The starting design is a 90-residue minibinder that rests a loop and two helices against its target, Immunity protein 8 from Eubacteriales.

Target sequence: MEIKAINIKQKDYIDEEDFFLSCEVFIGPQKENYVYEVYDFNVISIKRLYEGFPDNGIMLNKGWMITKYYDESEMKQKINAIIKNCISDTDKNTYLNISSYFRMQES

Starting binder: RRKPDDEALSERVRRLFFGSAGGESWFIDESEIPPSEDTLDALLDEIFAALERARELEAAGDTEKARLAARFLRRLYKRFLFLYARLRRQ

Folding the sequences together gives this model.
């Protein structure tokens, strides 16, 4: 299982400490093209999150990656680590395990 | 020797919509992809390749992989229609 692509659907970027990304990640077997699951996730800088935090509210979100700085290499490394921890006896179970971290897109 | 222009365009389309494990950057900003006839032609090539792969998987009895390939095919087709509509509005 490997990352095939990460697509930025929406990017609101001021600088490396002030940004938000709405992303989707494509994950599928090595040596296989056109066969993968797609997941939604967001990336937000801690400063952006603090500034946008709901007044008198609690935030409970699935699939949010919170970071100090914009760094695509660190984002990729984190997703790879999640995939490795989710590996199971079947590809189907691996996809289901990954869905506890990121929102699996519906068929 | 393979045709470099054909291979380069196909690889560009793959990188624009799917990325490559061998690339230095896997993050693709879809909003930075302008519509063009070359992009639409390359996307059609990927649509037909995904269709062929889905049919091969069905024939092999791998129904789960065939289902995923068919869903990906539908995704490619939706992106084609979106870019086609943008190109016609120019």
């Amino acid at each position: 299982m490997e990352i095939k692509a990460i697509n930025i659907k929406q990017k609101d970027y001021i600088d490396e400490e002030d940004f938000f990304l709405s992303c989707e990640v494509f994950i599928g077997p090595q040596k296989e093209n056109y066969v993968y699951e797609v997941y939604d996730f967001n990336v937000i800088s801690i400063k952006r999150l603090y500034e946008g935090f709901p007044d008198n509210g609690i935030m409970l979100n699935k699939g949010w990656m919170i970071t100090k700085y914009y760094d695509e290499s660190e984002m990729k490394q984190k997703i790879n680590a999640i995939i490795k921890n989710c590996i199971s006896d079947t590809d189907k179970n691996t996809y289901l395990n990954i869905s506890s971290y990121f929102r699996m897109q519906e068929s | 020797r393979r045709k470099p222009d054909d291979e380069a365009l196909s690889e560009r389309v793959r990188r624009l919509f799917f990325g490559s494990a061998g690339g230095e950057s896997w993050f693709i900003d879809e909003s930075e992809i302008p519509p063009s006839e070359d992009t639409l032609d390359a996307l059609l090539d990927e649509i037909f390749a995904a269709l062929e792969r889905a049919r091969e998987l069905e024939a092999a009895g791998d129904t789960e992989k065939a289902r995923l390939a068919a869903r990906f095919l539908r995704r490619l087709y939706k992106r084609f229609l979106f870019l086609y509509a943008r190109l016609r509005r120019q």

In the binder's loop, Trp26 and Ile28 pair backbone to backbone with the target strand carrying Ile6 and Ile8, while Phe27 lies against target Ile6, Ile8, Glu72 and Met75. Helices 2 and 3 gather around target Tyr34, and binder Arg53, Arg71 and Arg75 form salt bridges with target Glu32, Glu37 and Glu24, respectively.

All structures here are predicted, and the binding outcomes are computed from their interfaces, not measured. Each design is built on and compared with the reference, the best design so far.

Problem: What does F72M, in helix 3, do to the starting design?

Solution: Predicted affinity is about the same, so the reference stays. Methionine touches target Tyr34 and Tyr36 as phenylalanine does, suggesting that a flexible hydrophobic chain can replace the ring. Binder Gly19 also gains a backbone hydrogen bond with target Lys4.

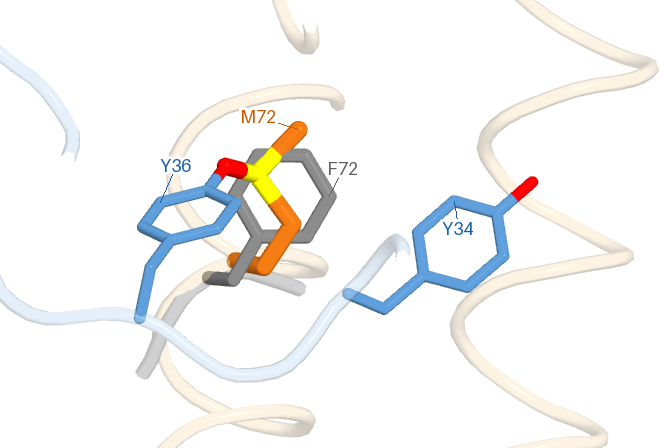
F72M beside target Tyr34 and Tyr36, with the old side chain gray, the new one orange and target residues blue. The close-ups each come from a single predicted structure, whose polar contacts are dashed; some don't hold up in repeat predictions, and the text doesn't count them.

Problem: How does A50L/R53H/F72W, spanning helices 2 and 3, fare?

Solution: Predicted affinity decreases sharply, and the mutations are dropped. All three original residues touch target Tyr34, and Arg53 also pairs with target Glu32. Crowding or lost charge could be responsible, but the binder cannot be placed reliably, and no mutation can be singled out.

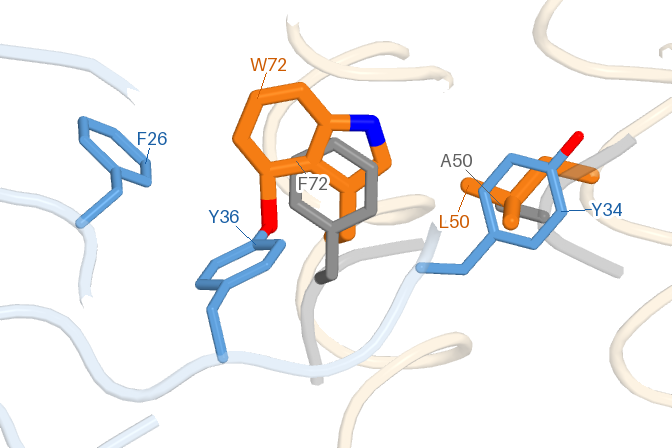
F72W and A50L with target Phe26, Tyr34 and Tyr36.

Problem: What follows from W26F/R53K/L68D, in the loop and helices 2 and 3?

Solution: This is expected to be a much weaker binder and is set aside. In the reference, Trp26 touches target Ile3 and Lys76, Arg53 pairs with target Glu32, and Leu68 lies against target Val35, Glu37 and Tyr95. Aspartate might repel Glu37, but with three changes and an uncertain pose, the cause stays open.

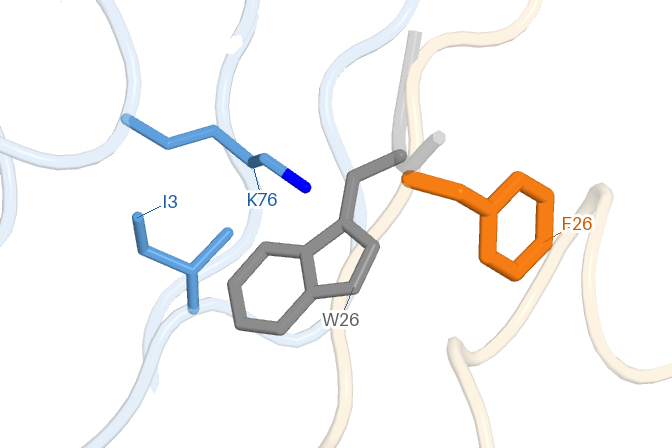
W26F with target Ile3 and Lys76.

Problem: Does A50S, in helix 2, make a difference?

Solution: The predicted effect is neutral, and alanine stays. Both residues touch target Tyr34, so there seems to be room for a small hydroxyl group.

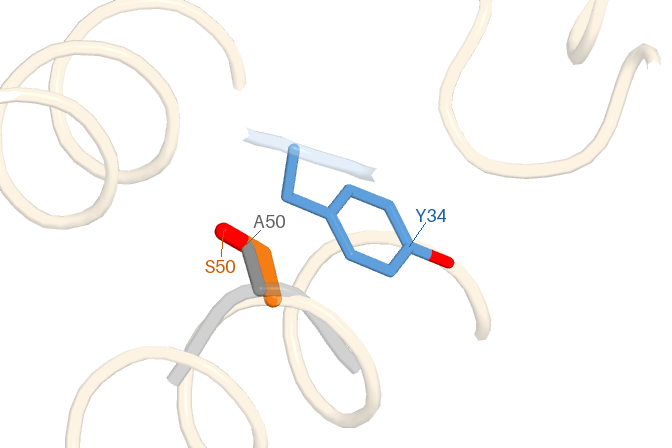
A50S beside target Tyr34.

Problem: What happens with L16A, in helix 1?

Solution: Predicted affinity increases, making this the new reference. Neither leucine nor the smaller alanine has a lasting contact with the target, and binder Ser25 loses its hydrogen bond to target Glu72. The contacts do not explain the gain.

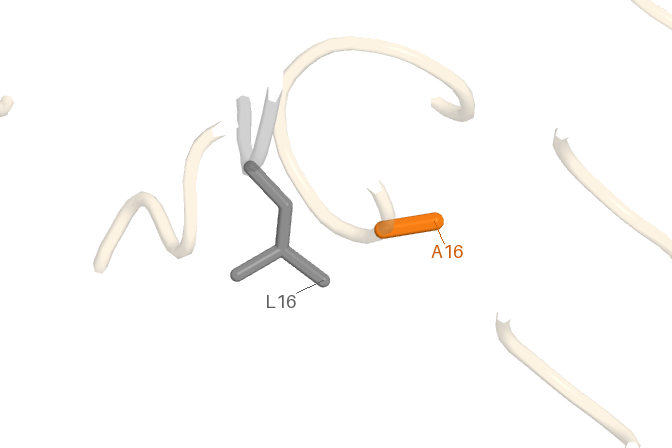
L16A, with the old binder laid onto the new pose and no target residue close enough to draw.

Problem: With Ala16 in place, how does the loop mutation S25A compare?

Solution: Predicted affinity holds steady, as does the reference. Serine has no stable target partner here, whereas alanine touches target Ile3 and hydrogen-bonds through its backbone to target Lys76. Added contacts need not bring a gain.

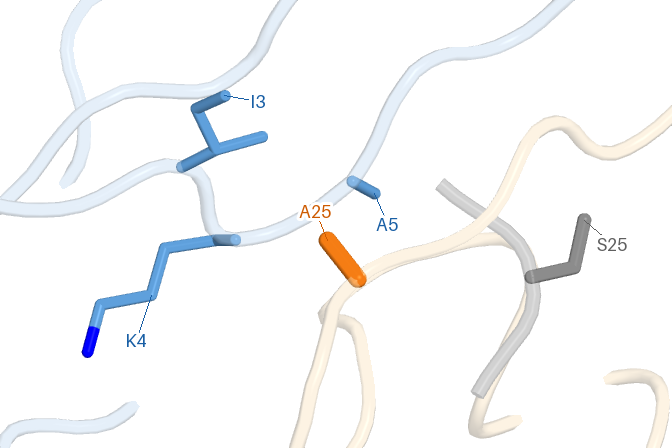
S25A near target Ile3, Lys4 and Ala5, with the old binder laid onto the new pose.

Problem: What is the effect of A50I, in helix 2?

Solution: The mutation is expected to hurt and is not kept. Isoleucine still touches target Tyr34, now joined by binder Phe18, but the reference's salt bridge between binder Lys65 and target Glu32 disappears. Since serine is tolerated, the likely difficulty is branched bulk disturbing this target loop.

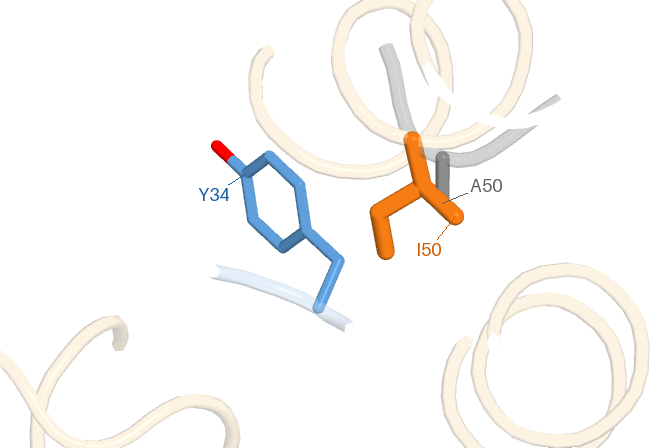
A50I beside target Tyr34.

Problem: How does R53Y, one helical turn along, fare?

Solution: The predicted effect is negative, so arginine stays. Tyrosine maintains contact with target Tyr34, but the salt bridge to target Glu32 becomes a hydrogen bond, and binder Phe72 loses touch with target Phe26. A neutral ring probably suits the glutamate less well than a flexible positive chain.

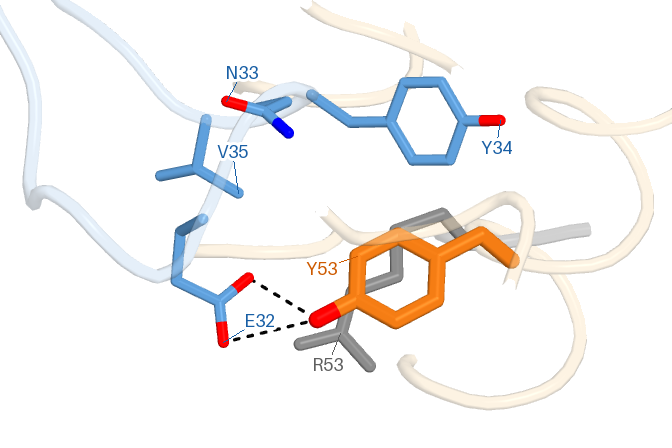
R53Y with target Glu32, Asn33, Tyr34 and Val35.

Problem: What does L57F, further along helix 2, do?

Solution: Predicted affinity decreases, and leucine is retained. It only grazes target Val35, whereas phenylalanine presses against both Val35 and Glu32. Meanwhile, binder Lys65 loses its bridge to Glu32, and binder Phe72 parts from target Phe26. The larger ring may win its contacts at the expense of more useful ones.

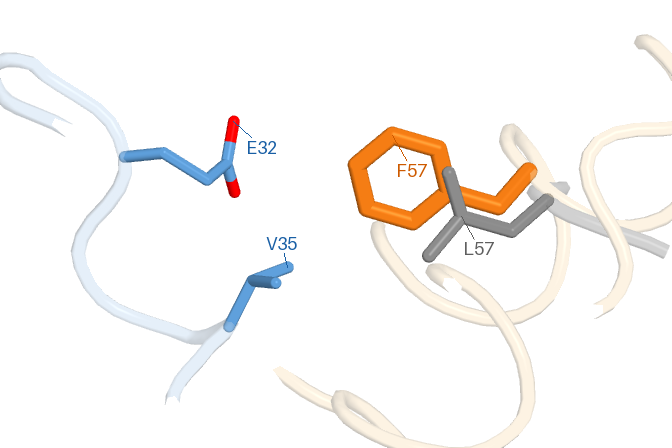
L57F with target Glu32 and Val35.

Problem: What comes of E30D, in the loop?

Solution: This design is expected to be a weaker binder and is discarded. Aspartate keeps glutamate's hydrogen bond to target Asn7 but no longer lies against that residue, and the bridge from binder Lys65 to target Glu32 is lost. One carbon shorter, the side chain may offer too little packing surface.

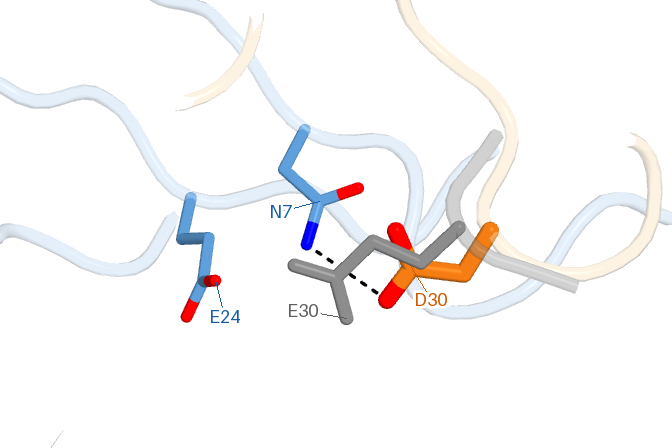
E30D with target Asn7 and Glu24.

Problem: How does R14S/I28V/F72D, in helix 1, the loop and helix 3, compare?

Solution: The predicted effect is strongly negative, and the reference stands. There, Arg14 has no regular target partner, Ile28 pairs with the backbone of target Ile6 and Ile8, and Phe72 sits among target Phe26, Tyr34 and Tyr36. Burying a charge among those rings is plausibly costly, but no dependable pose emerges, and the other mutations may contribute.

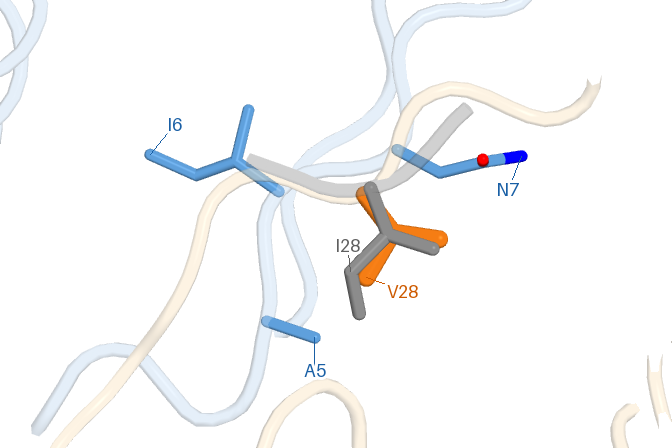
I28V with target Ala5, Ile6 and Asn7.

Problem: Does R74H, in helix 3, change the prediction?

Solution: It is expected neither to help nor to hurt, so arginine stays. A glancing contact with target Ser107 goes, while binder Phe18 reaches target Tyr34. Position 74 appears peripheral.

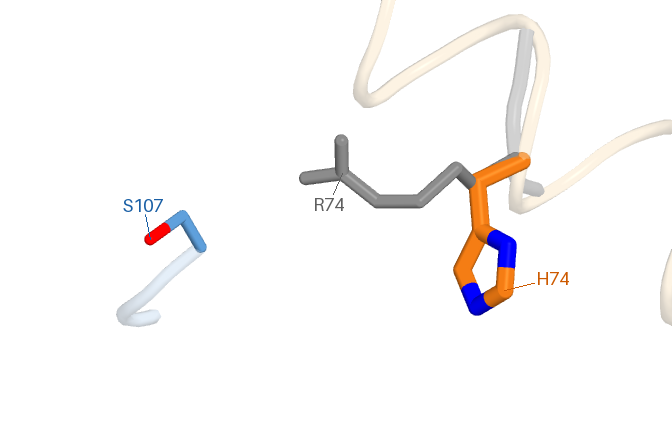
R74H near target Ser107.

Problem: What follows from F18V/S25A/R71K, in helix 1, the loop and helix 3?

Solution: Predicted affinity increases greatly, and all three mutations enter the reference. Unlike Phe18, which has no consistent contact, Val18 rests on target Tyr34 and makes a backbone hydrogen bond to target Tyr36. Ala25 again picks up target Ile3 and Lys76. Lys71 preserves arginine's links to target Glu37, Gln105 and Ser107, gives up the hydrogen bond to the Tyr36 backbone, and adds contact with target Glu106.

Elsewhere, the backbone of binder Ala16 hydrogen-bonds to target Asn7, and binder Phe72 reaches target Val38. Smaller side chains may let the binder settle closer. S25A alone is neutral, which suggests the gain needs at least one of the others, but their shares are unknown.

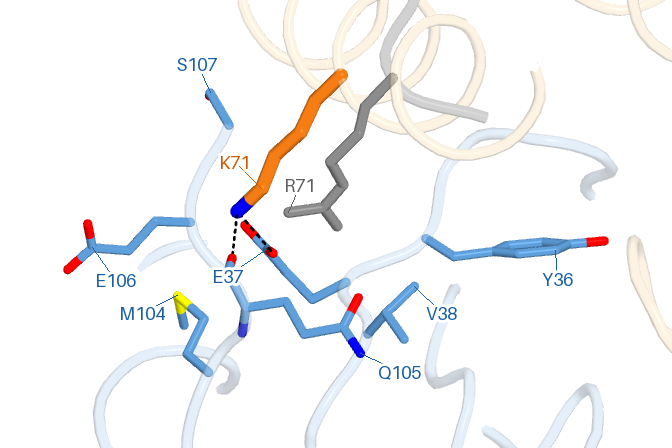
R71K with target Tyr36, Glu37, Gln105, Glu106 and Ser107.

Problem: On this reference, what does the loop mutation E30L do?

Solution: It is expected to help and is carried forward. Glu30 now offers only a backbone hydrogen bond with target Ile8; leucine keeps it and also lies against target Asn7 and Lys9. Together with the aspartate result, this suggests that packing surface matters more here than negative charge.

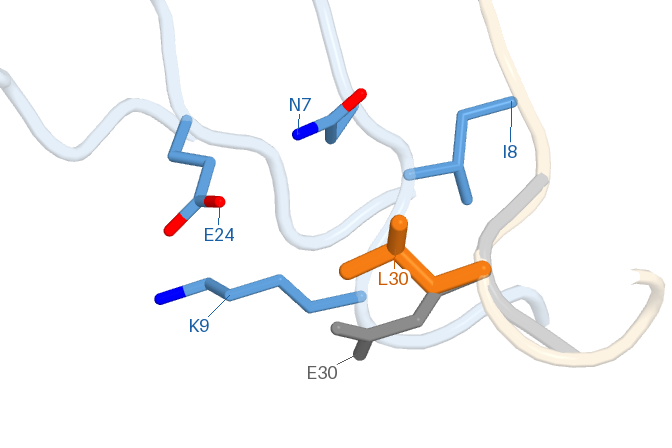
E30L with target Asn7, Ile8, Lys9 and Glu24.

Problem: How does A49G, in helix 2, fare?

Solution: Predicted affinity is essentially unchanged, and alanine stays. Removing the methyl group leaves only faint contact with target Tyr34, so that group seems to contribute little.

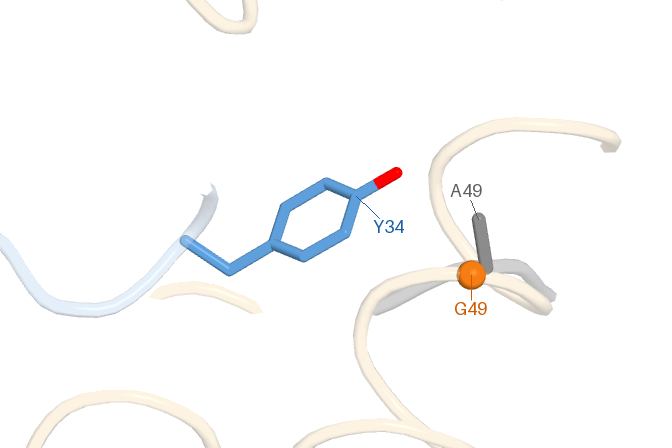
A49G beside target Tyr34.

Problem: What is the effect of A69G, in helix 3?

Solution: The predicted effect is neutral, leaving the reference in place. Alanine skims target Tyr34 and Val35, and glycine skims only Tyr34, so there is apparently little to lose.

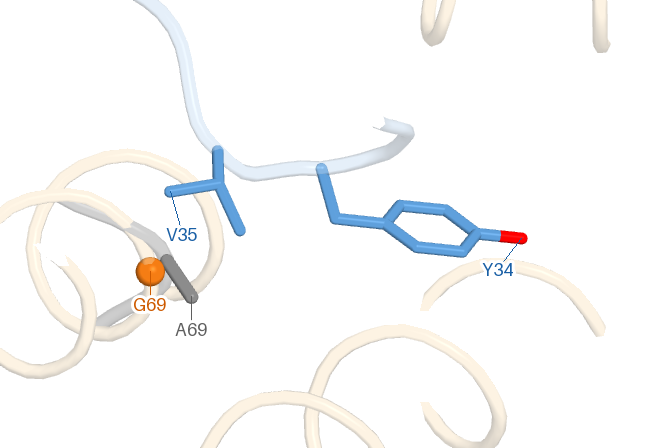
A69G near target Tyr34 and Val35.

The best design overall is L16A/F18V/S25A/E30L/R71K, expected to be a much stronger binder than the start.

Final binder: RRKPDDEALSERVRRAFVGSAGGEAWFIDLSEIPPSEDTLDALLDEIFAALERARELEAAGDTEKARLAAKFLRRLYKRFLFLYARLRRQ

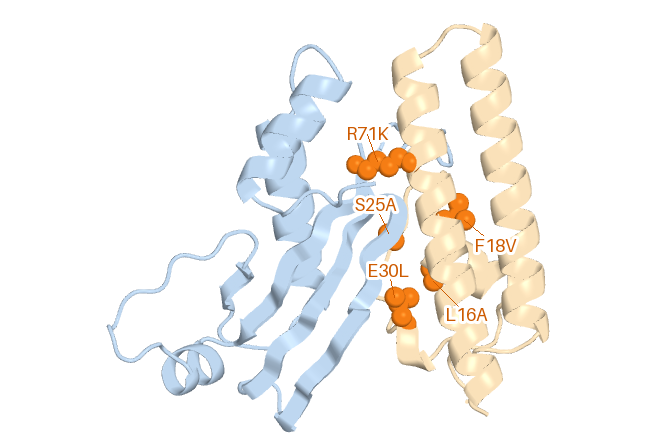
The final complex, with the target pale blue, the binder pale orange and side chains that differ from the start as orange spheres.

For this target, the predictions favor a binder loop that pairs with the Ile6–Ile8 strand through the backbone of positions 28 and 30, with hydrophobic packing from Phe27 and Leu30. Around target Tyr34, they favor a small residue at binder position 50 and a sizeable hydrophobic one at 72. The best model also keeps Leu68 against target Val35 and Tyr95, and sets positive side chains opposite target glutamates: Lys65 with Glu32, Lys71 with Glu37, and Arg75 and Arg79 with Glu24. Binder Ala16 is favored on its own, and Val18, Ala25 and Lys71 as a group.

The predictions argue against extra bulk at binder positions 50 and 57, tyrosine in place of Arg53, and aspartate at 30. Aspartate at the hydrophobic positions 68 and 72 also looks risky, though that evidence comes only from combined mutations.